Client: The site on this EF0163 family protein from Enterococcus faecalis mixes greasy side chains with charged and polar groups. How can a nanobody cover the former without leaving the latter short of partners?

The target sequence: TDFSLSESDSKAFSEERTRDTVSETTETSVKEMKVNNKELLQSFGEAYANYSSINDRNEKLKKLMTAECIKKNGIDVKTAVQLSSEGNVETVYQSGDNKYAVILTCKQSGRTIRVLLLASVKDGKISEMTYNTIKQEY

The starting nanobody: QVQLQESGGGLVQAGGSLRLSCAASGNIFDILALGWYRQAPGKEREFVAAINDDGKTKYADSVKGRFTISRDNAKNTVYLQMNSLKPEDTAVYYCASYDSQYWGQGTQVTVSS

Predicted complex (target, then binder):
Amino acid sequence: TDFSLSESDSKAFSEERTRDTVSETTETSVKEMKVNNKELLQSFGEAYANYSSINDRNEKLKKLMTAECIKKNGIDVKTAVQLSSEGNVETVYQSGDNKYAVILTCKQSGRTIRVLLLASVKDGKISEMTYNTIKQEY
Amino acid sequence: QVQLQESGGGLVQAGGSLRLSCAASGNIFDILALGWYRQAPGKEREFVAAINDDGKTKYADSVKGRFTISRDNAKNTVYLQMNSLKPEDTAVYYCASYDSQYWGQGTQVTVSS
Repeated sequence: TDFSLSESDSKAFSEERTRDTVSETTETSVKEMKVNNKELLQSFGEAYANYSSINDRNEKLKKLMTAECIKKNGIDVKTAVQLSSEGNVETVYQSGDNKYAVILTCKQSGRTIRVLLLASVKDGKISEMTYNTIKQEY
Repeated sequence: QVQLQESGGGLVQAGGSLRLSCAASGNIFDILALGWYRQAPGKEREFVAAINDDGKTKYADSVKGRFTISRDNAKNTVYLQMNSLKPEDTAVYYCASYDSQYWGQGTQVTVSS
């Protein structure tokens, strides 16, 4: 069907948490990355990977994003779109000062996709982001 | 990265017409449907119309019969033809993907009485 409907009754088990090793080599970027930012990016990725509807996803995201980022990405919009996702955060990388990359594996509409989220953090919230698919199939 | 760019907004008298365009660029292979939302001052952003990649359309009740959405796959562009415009249609109009992952910046439509 054209506006594909994915029906999910499964509850995701607690996934094995990716344990980032604190890097001992680079002091500037690693020392500025706080435990709260890793938790923030993990939660951000979980919200994009796991939802029963776009409205459900957006309610989770509103707590994690700045007001400007919410508006820019339409997180404040309620919709009747019936789309669900079940997935995992594979990895959180720090790519620069307050800049991160999050890789997800998700099932949506019967297909496995990988997603790359690029994000900036300001004052403990996601202040900028982009959403990109990497590959469509496993 | 996907970018959506709206154009075609402006000032028009009631009963008039405008055509909005939404050009999609970047890695557009994962865009299955595009649509239009609008936000009037002091109101929430609301759905207007959508079209999927096989040409099926959806419309909000408030615009049925007056607005027509169409798609030009060669140009990766979606159009909203707005006829019989009313002052109530005054809003910023946004292009967005079906899954709400991608949004344009908006174009102002103002309908004067």

Consultant: We can examine that mutation by mutation, numbering each chain sequentially rather than by an antibody scheme. All structures and binding effects here are computed predictions, not laboratory measurements.

Client: What do D30T and D54N do to the nanobody?

Consultant: The modelled interaction gets weaker. In CDR1, Asp30 touches and hydrogen-bonds to target Thr133, while Asp54 in CDR2 has no consistent partner. The variant cannot be placed reliably, so contacts cannot explain the loss. The starting design remains the current lead.

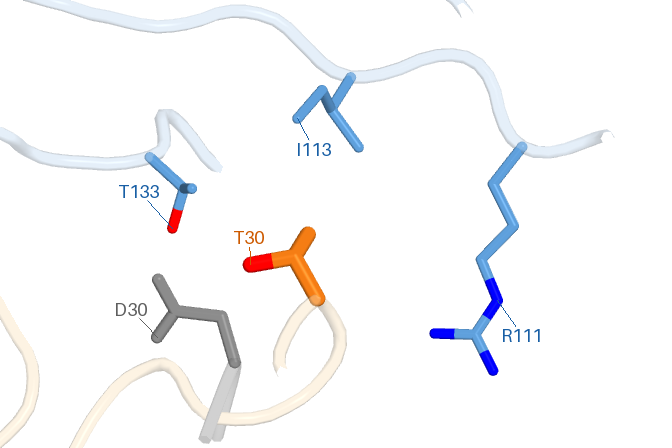
D30T, with the old side chain gray, the new one orange, and target Arg111, Ile113 and Thr133 blue. The close-ups each come from a single predicted structure, whose polar contacts are dashed; the discussion ignores those that don't recur across predictions.

Client: What about D99E in CDR3?

Consultant: Predicted strength is about the same, so Asp99 stays. The longer glutamate rests against target Ile54 and Leu83, which aspartate only grazes. However, the pose shifts and binder Arg45 loses its salt bridge to target Asp76, so gains and losses may cancel.

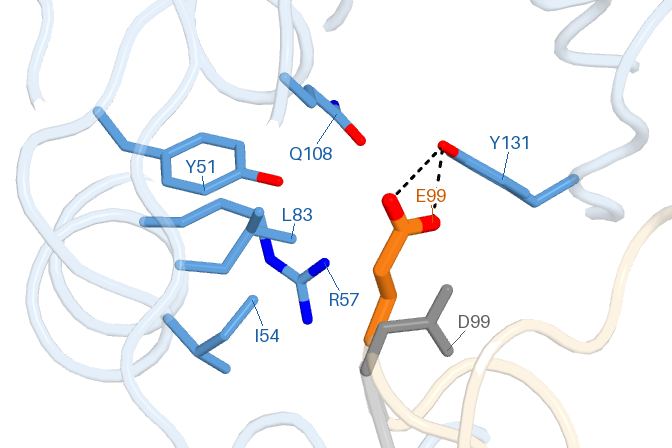
D99E with target Ile54, Arg57 and Leu83.

Client: And N27D in CDR1?

Consultant: The modelled interaction is essentially unchanged, and Asn27 stays. Asparagine skims target Thr133, whereas aspartate forms a salt bridge with target Lys135. Binder Tyr102 meanwhile loses its hydrogen bond to the backbone of target Tyr131, possibly offsetting that gain.

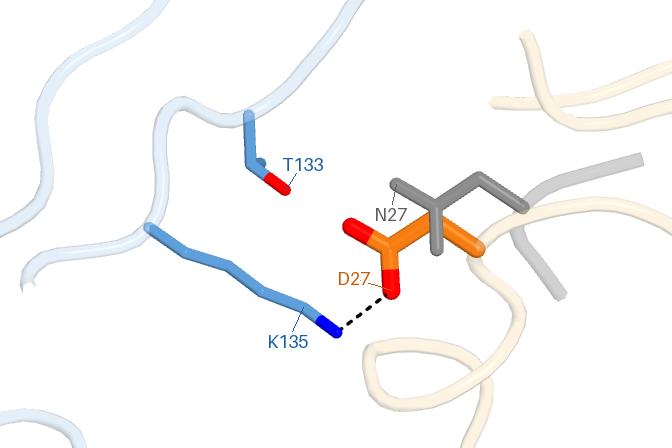
N27D beside target Thr133 and Lys135.

Client: How do S100D and Y102W fare together in CDR3?

Consultant: They make the modelled interaction much weaker and are dropped. Ser100 lightly touches target Ile54, Arg57 and Asn73, while binder Tyr102 lies against target Tyr131 and bonds to its backbone. Burying a charge or enlarging the ring could be costly, but no dependable pose emerges to show this.

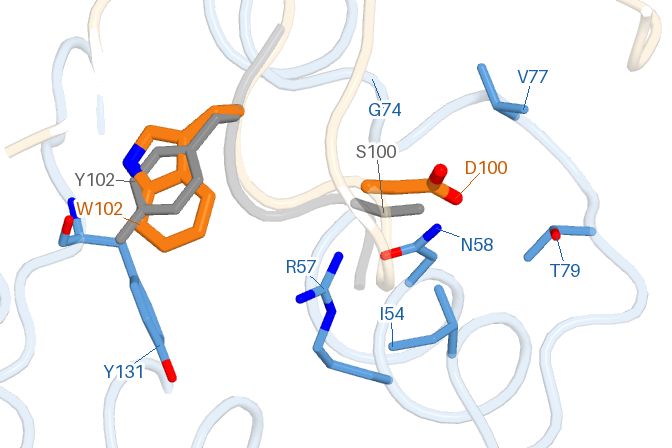
S100D and Y102W laid onto the earlier design's pose, with target Ile54, Arg57 and Tyr131.

Client: What about Y98E with S100L in that loop?

Consultant: The modelled interaction gets stronger, making this design the current lead. Leu100 nestles against target Ile54, Val77 and Thr79, while binder Glu98 only brushes target Val81, where tyrosine made closer contact. The pose shifts, bringing binder Phe29 and Asp30 into polar contact with target Arg111. Leucine covering a hydrophobic patch plausibly helps, although neither mutation is isolated.

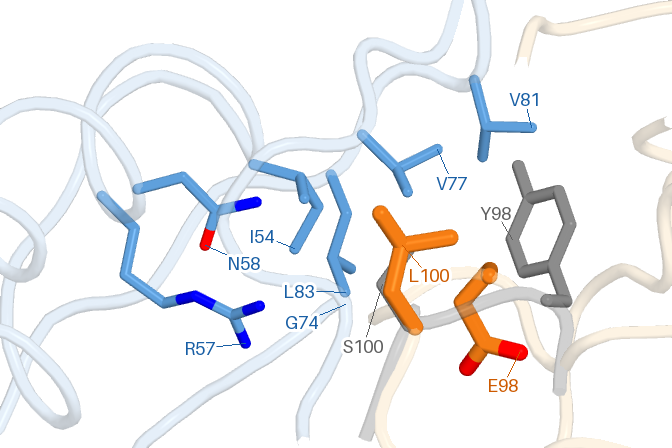
Y98E and S100L with target Ile54, Val77, Val81 and Leu83.

Client: What happens with Q101N next door?

Consultant: A much stronger modelled interaction results, and Asn101 joins the current lead. Both amides lie against target Tyr131, but in this pose the shorter asparagine also hydrogen-bonds to target Arg57. Binder Glu98 and Tyr102 gain packing against target Leu83 and Tyr131, respectively. Removing one methylene probably positions the amide better and lets the loop settle.

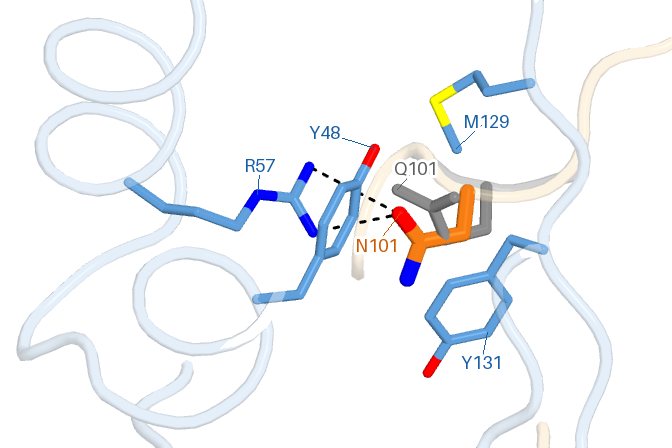
Q101N with target Tyr48, Arg57, Met129 and Tyr131.

Client: And D30S with L100Y?

Consultant: That design is predicted to interact much more weakly and is set aside. It alters both Asp30, which bonds to target Thr133, and Leu100, which covers target Ile54, Val77 and Thr79. Tyrosine may fit poorly there, but the variant's placement is too uncertain to tell.

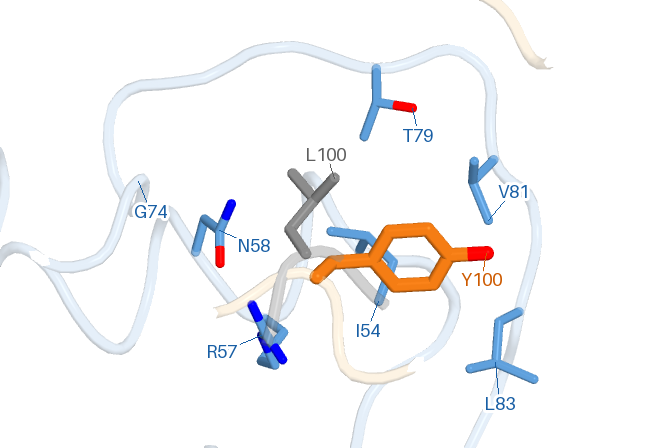
L100Y with target Ile54, Arg57 and Thr79.

Client: What does D30Q do alone?

Consultant: It leaves the modelled interaction about level, so Asp30 remains. Glutamine exchanges the hydrogen bond and packing at target Thr133 for contact with target Ile113, suggesting that this bond is replaceable.

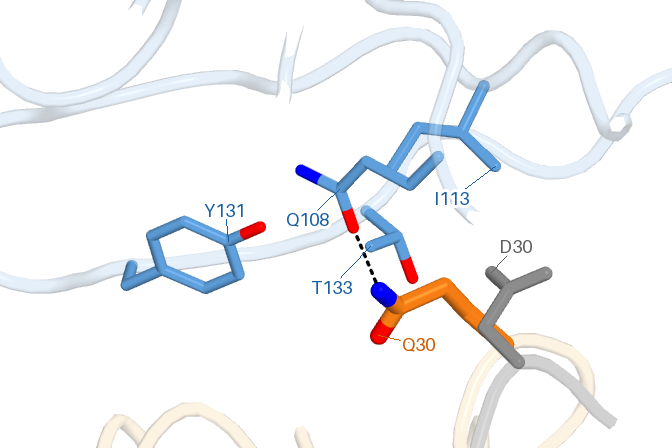
D30Q near target Ile113 and Thr133.

Client: How about D30L with K58S in CDR2?

Consultant: The modelled interaction weakens, and neither mutation is kept. Leu30 still touches target Thr133, but its side chain cannot hydrogen-bond. Binder Ser58 loses lysine's bond to the backbone of target Ala80, and binder Glu98 loses its packing against target Leu83. Any of these losses could contribute.

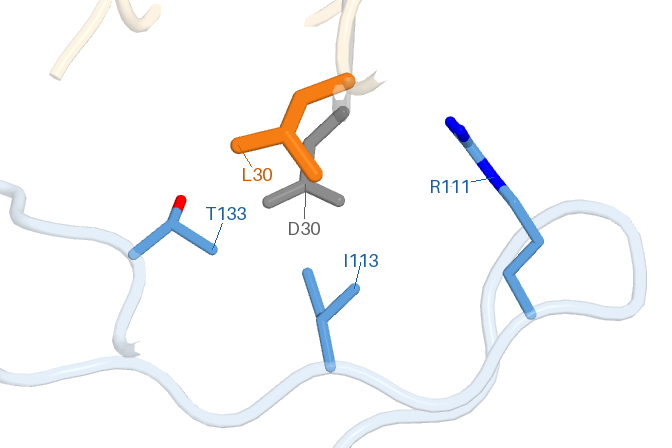
D30L with target Arg111, Ile113 and Thr133.

Client: And L32N in CDR1?

Consultant: Predicted strength hardly moves, so Leu32 stays. Leucine grazes target Ser109, whereas asparagine hydrogen-bonds to target Arg111. The new bond may only repay the cost of taking both groups out of water.

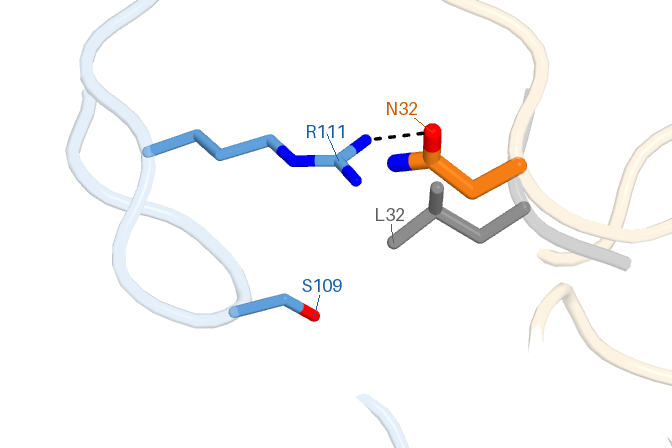
L32N beside target Ser109 and Arg111.

Client: What comes of D30N with A33G, both in CDR1?

Consultant: Together they strengthen the modelled interaction and enter the current lead. Asn30 loses aspartate's hydrogen bond to target Thr133 but touches both that residue and target Ile113. Binder Glu98 gains packing against target Val81. Neither alanine nor glycine at binder position 33 makes steady contact, though glycine might let the loop adjust. The credit belongs to the pair.

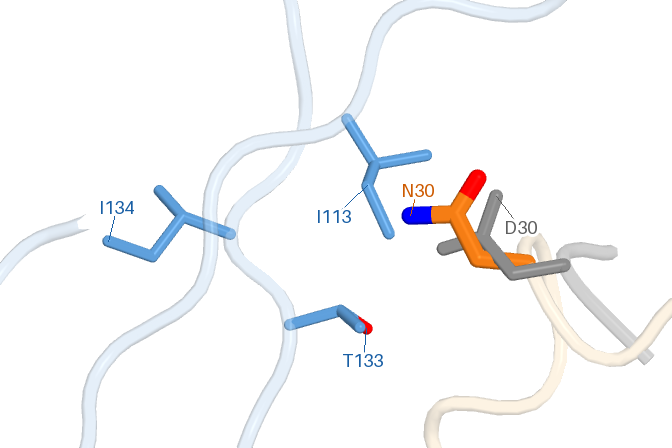
D30N with target Ile113, Thr133 and Ile134.

Client: What about L32I with L100Y?

Consultant: The modelled interaction becomes much weaker, so the current lead stands. Ile32 gives up leucine's contact with target Arg111 and merely skims target Leu83. Binder Tyr100 keeps leucine's partners and adds a hydrogen bond to the backbone of target Lys78. Yet binder Tyr37 loses its hold on target Thr79, as does binder Asn30 on target Ile113. The altered shapes may disturb the surrounding fit.

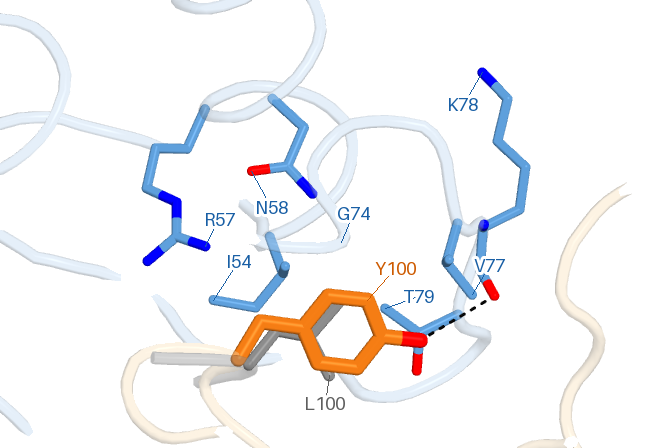
L100Y with target Ile54, Val77, Lys78 and Thr79.

Client: And F29L in CDR1 with A50L in CDR2?

Consultant: This pair greatly weakens the modelled interaction and is discarded. Phe29 spans target Thr133, Ile134 and Lys135, whereas the smaller leucine finds no lasting contact. Binder Leu50 sits more snugly against target Val81 than alanine does, but binder Phe47 loses its packing against target Thr79 and Ala80. Losing both aromatic contacts probably outweighs the gain.

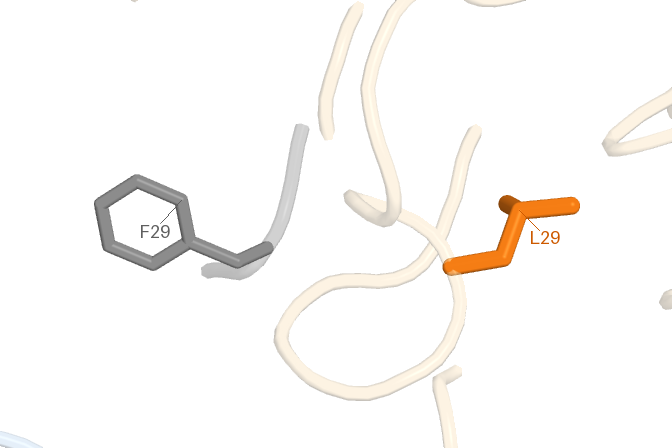
F29L, with the earlier binder laid onto the new pose.

Client: What does N101F do?

Consultant: The predicted interaction is far weaker, so Asn101 stays. Asparagine hydrogen-bonds to target Arg57 and Tyr131. Phenylalanine touches both, plus target Tyr48, Leu61, Ile75 and Met129, but lacks those bonds, and the nanobody adopts a different pose. Broader greasy contact apparently cannot replace the compact polar fit.

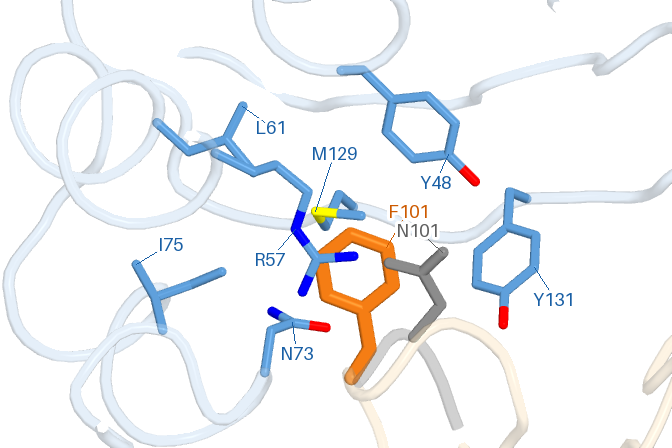
N101F with target Tyr48, Arg57, Leu61, Ile75, Met129 and Tyr131.

Client: How about N27H with L100Y?

Consultant: The modelled interaction weakens sharply, and neither mutation is retained. Asn27 only brushes target Thr133, while binder Leu100 covers target Ile54, Val77 and Thr79. No trustworthy pose reveals the new contacts. Every design containing L100Y fares much worse, which implicates tyrosine, although it never appears alone.

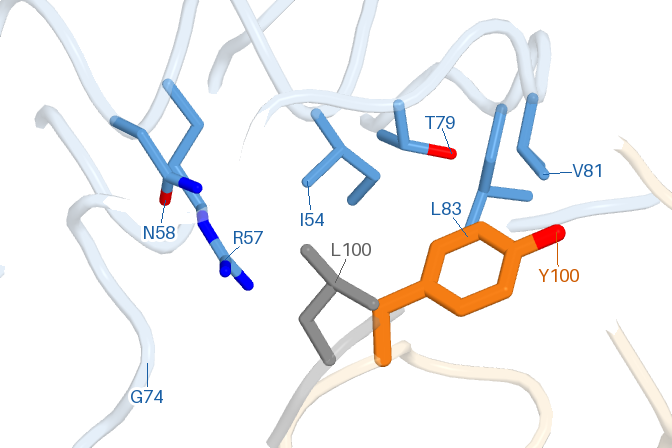
L100Y with target Ile54, Thr79, Val81 and Leu83.

Client: Which design is best overall?

Consultant: The one carrying D30N, A33G, Y98E, S100L and Q101N. Its modelled interaction is much stronger than the starting design's, and its interface is predicted with confidence.

Its sequence: QVQLQESGGGLVQAGGSLRLSCAASGNIFNILGLGWYRQAPGKEREFVAAINDDGKTKYADSVKGRFTISRDNAKNTVYLQMNSLKPEDTAVYYCASEDLNYWGQGTQVTVSS

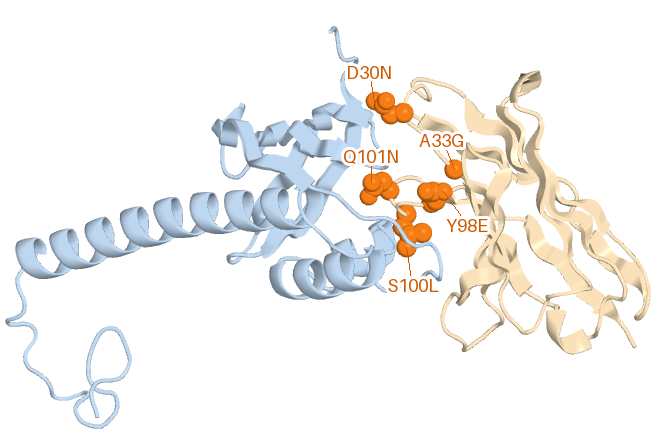
The whole final complex, with the target pale blue, the binder pale orange, and side chains that differ from the start as orange spheres.

Client: So what does this target want from a binder?

Consultant: The predictions favor a CDR3 that pairs an aliphatic side chain with a short amide: Leu100 against target Ile54, Val77 and Thr79, and Asn101 bonding to target Arg57 and Tyr131. Beside them, binder Tyr102 also holds target Tyr131, and binder Glu98 rests on target Val81 and Leu83.

In CDR1, they favor aromatic Phe29 along target residues 133 to 135, with a small amide at binder position 30 paired with Gly33. Framework Tyr37, Arg45, Phe47 and Trp103 cover the target loop around Val77 to Ala80, though no mutation probes them directly.

The predictions argue against phenylalanine at binder position 101 and, less directly, against tyrosine at 100 or removing the ring at 29. An added salt bridge or hydrogen bond is not enough by itself, since predicted gains seem to depend on how the rest of the interface fits around it.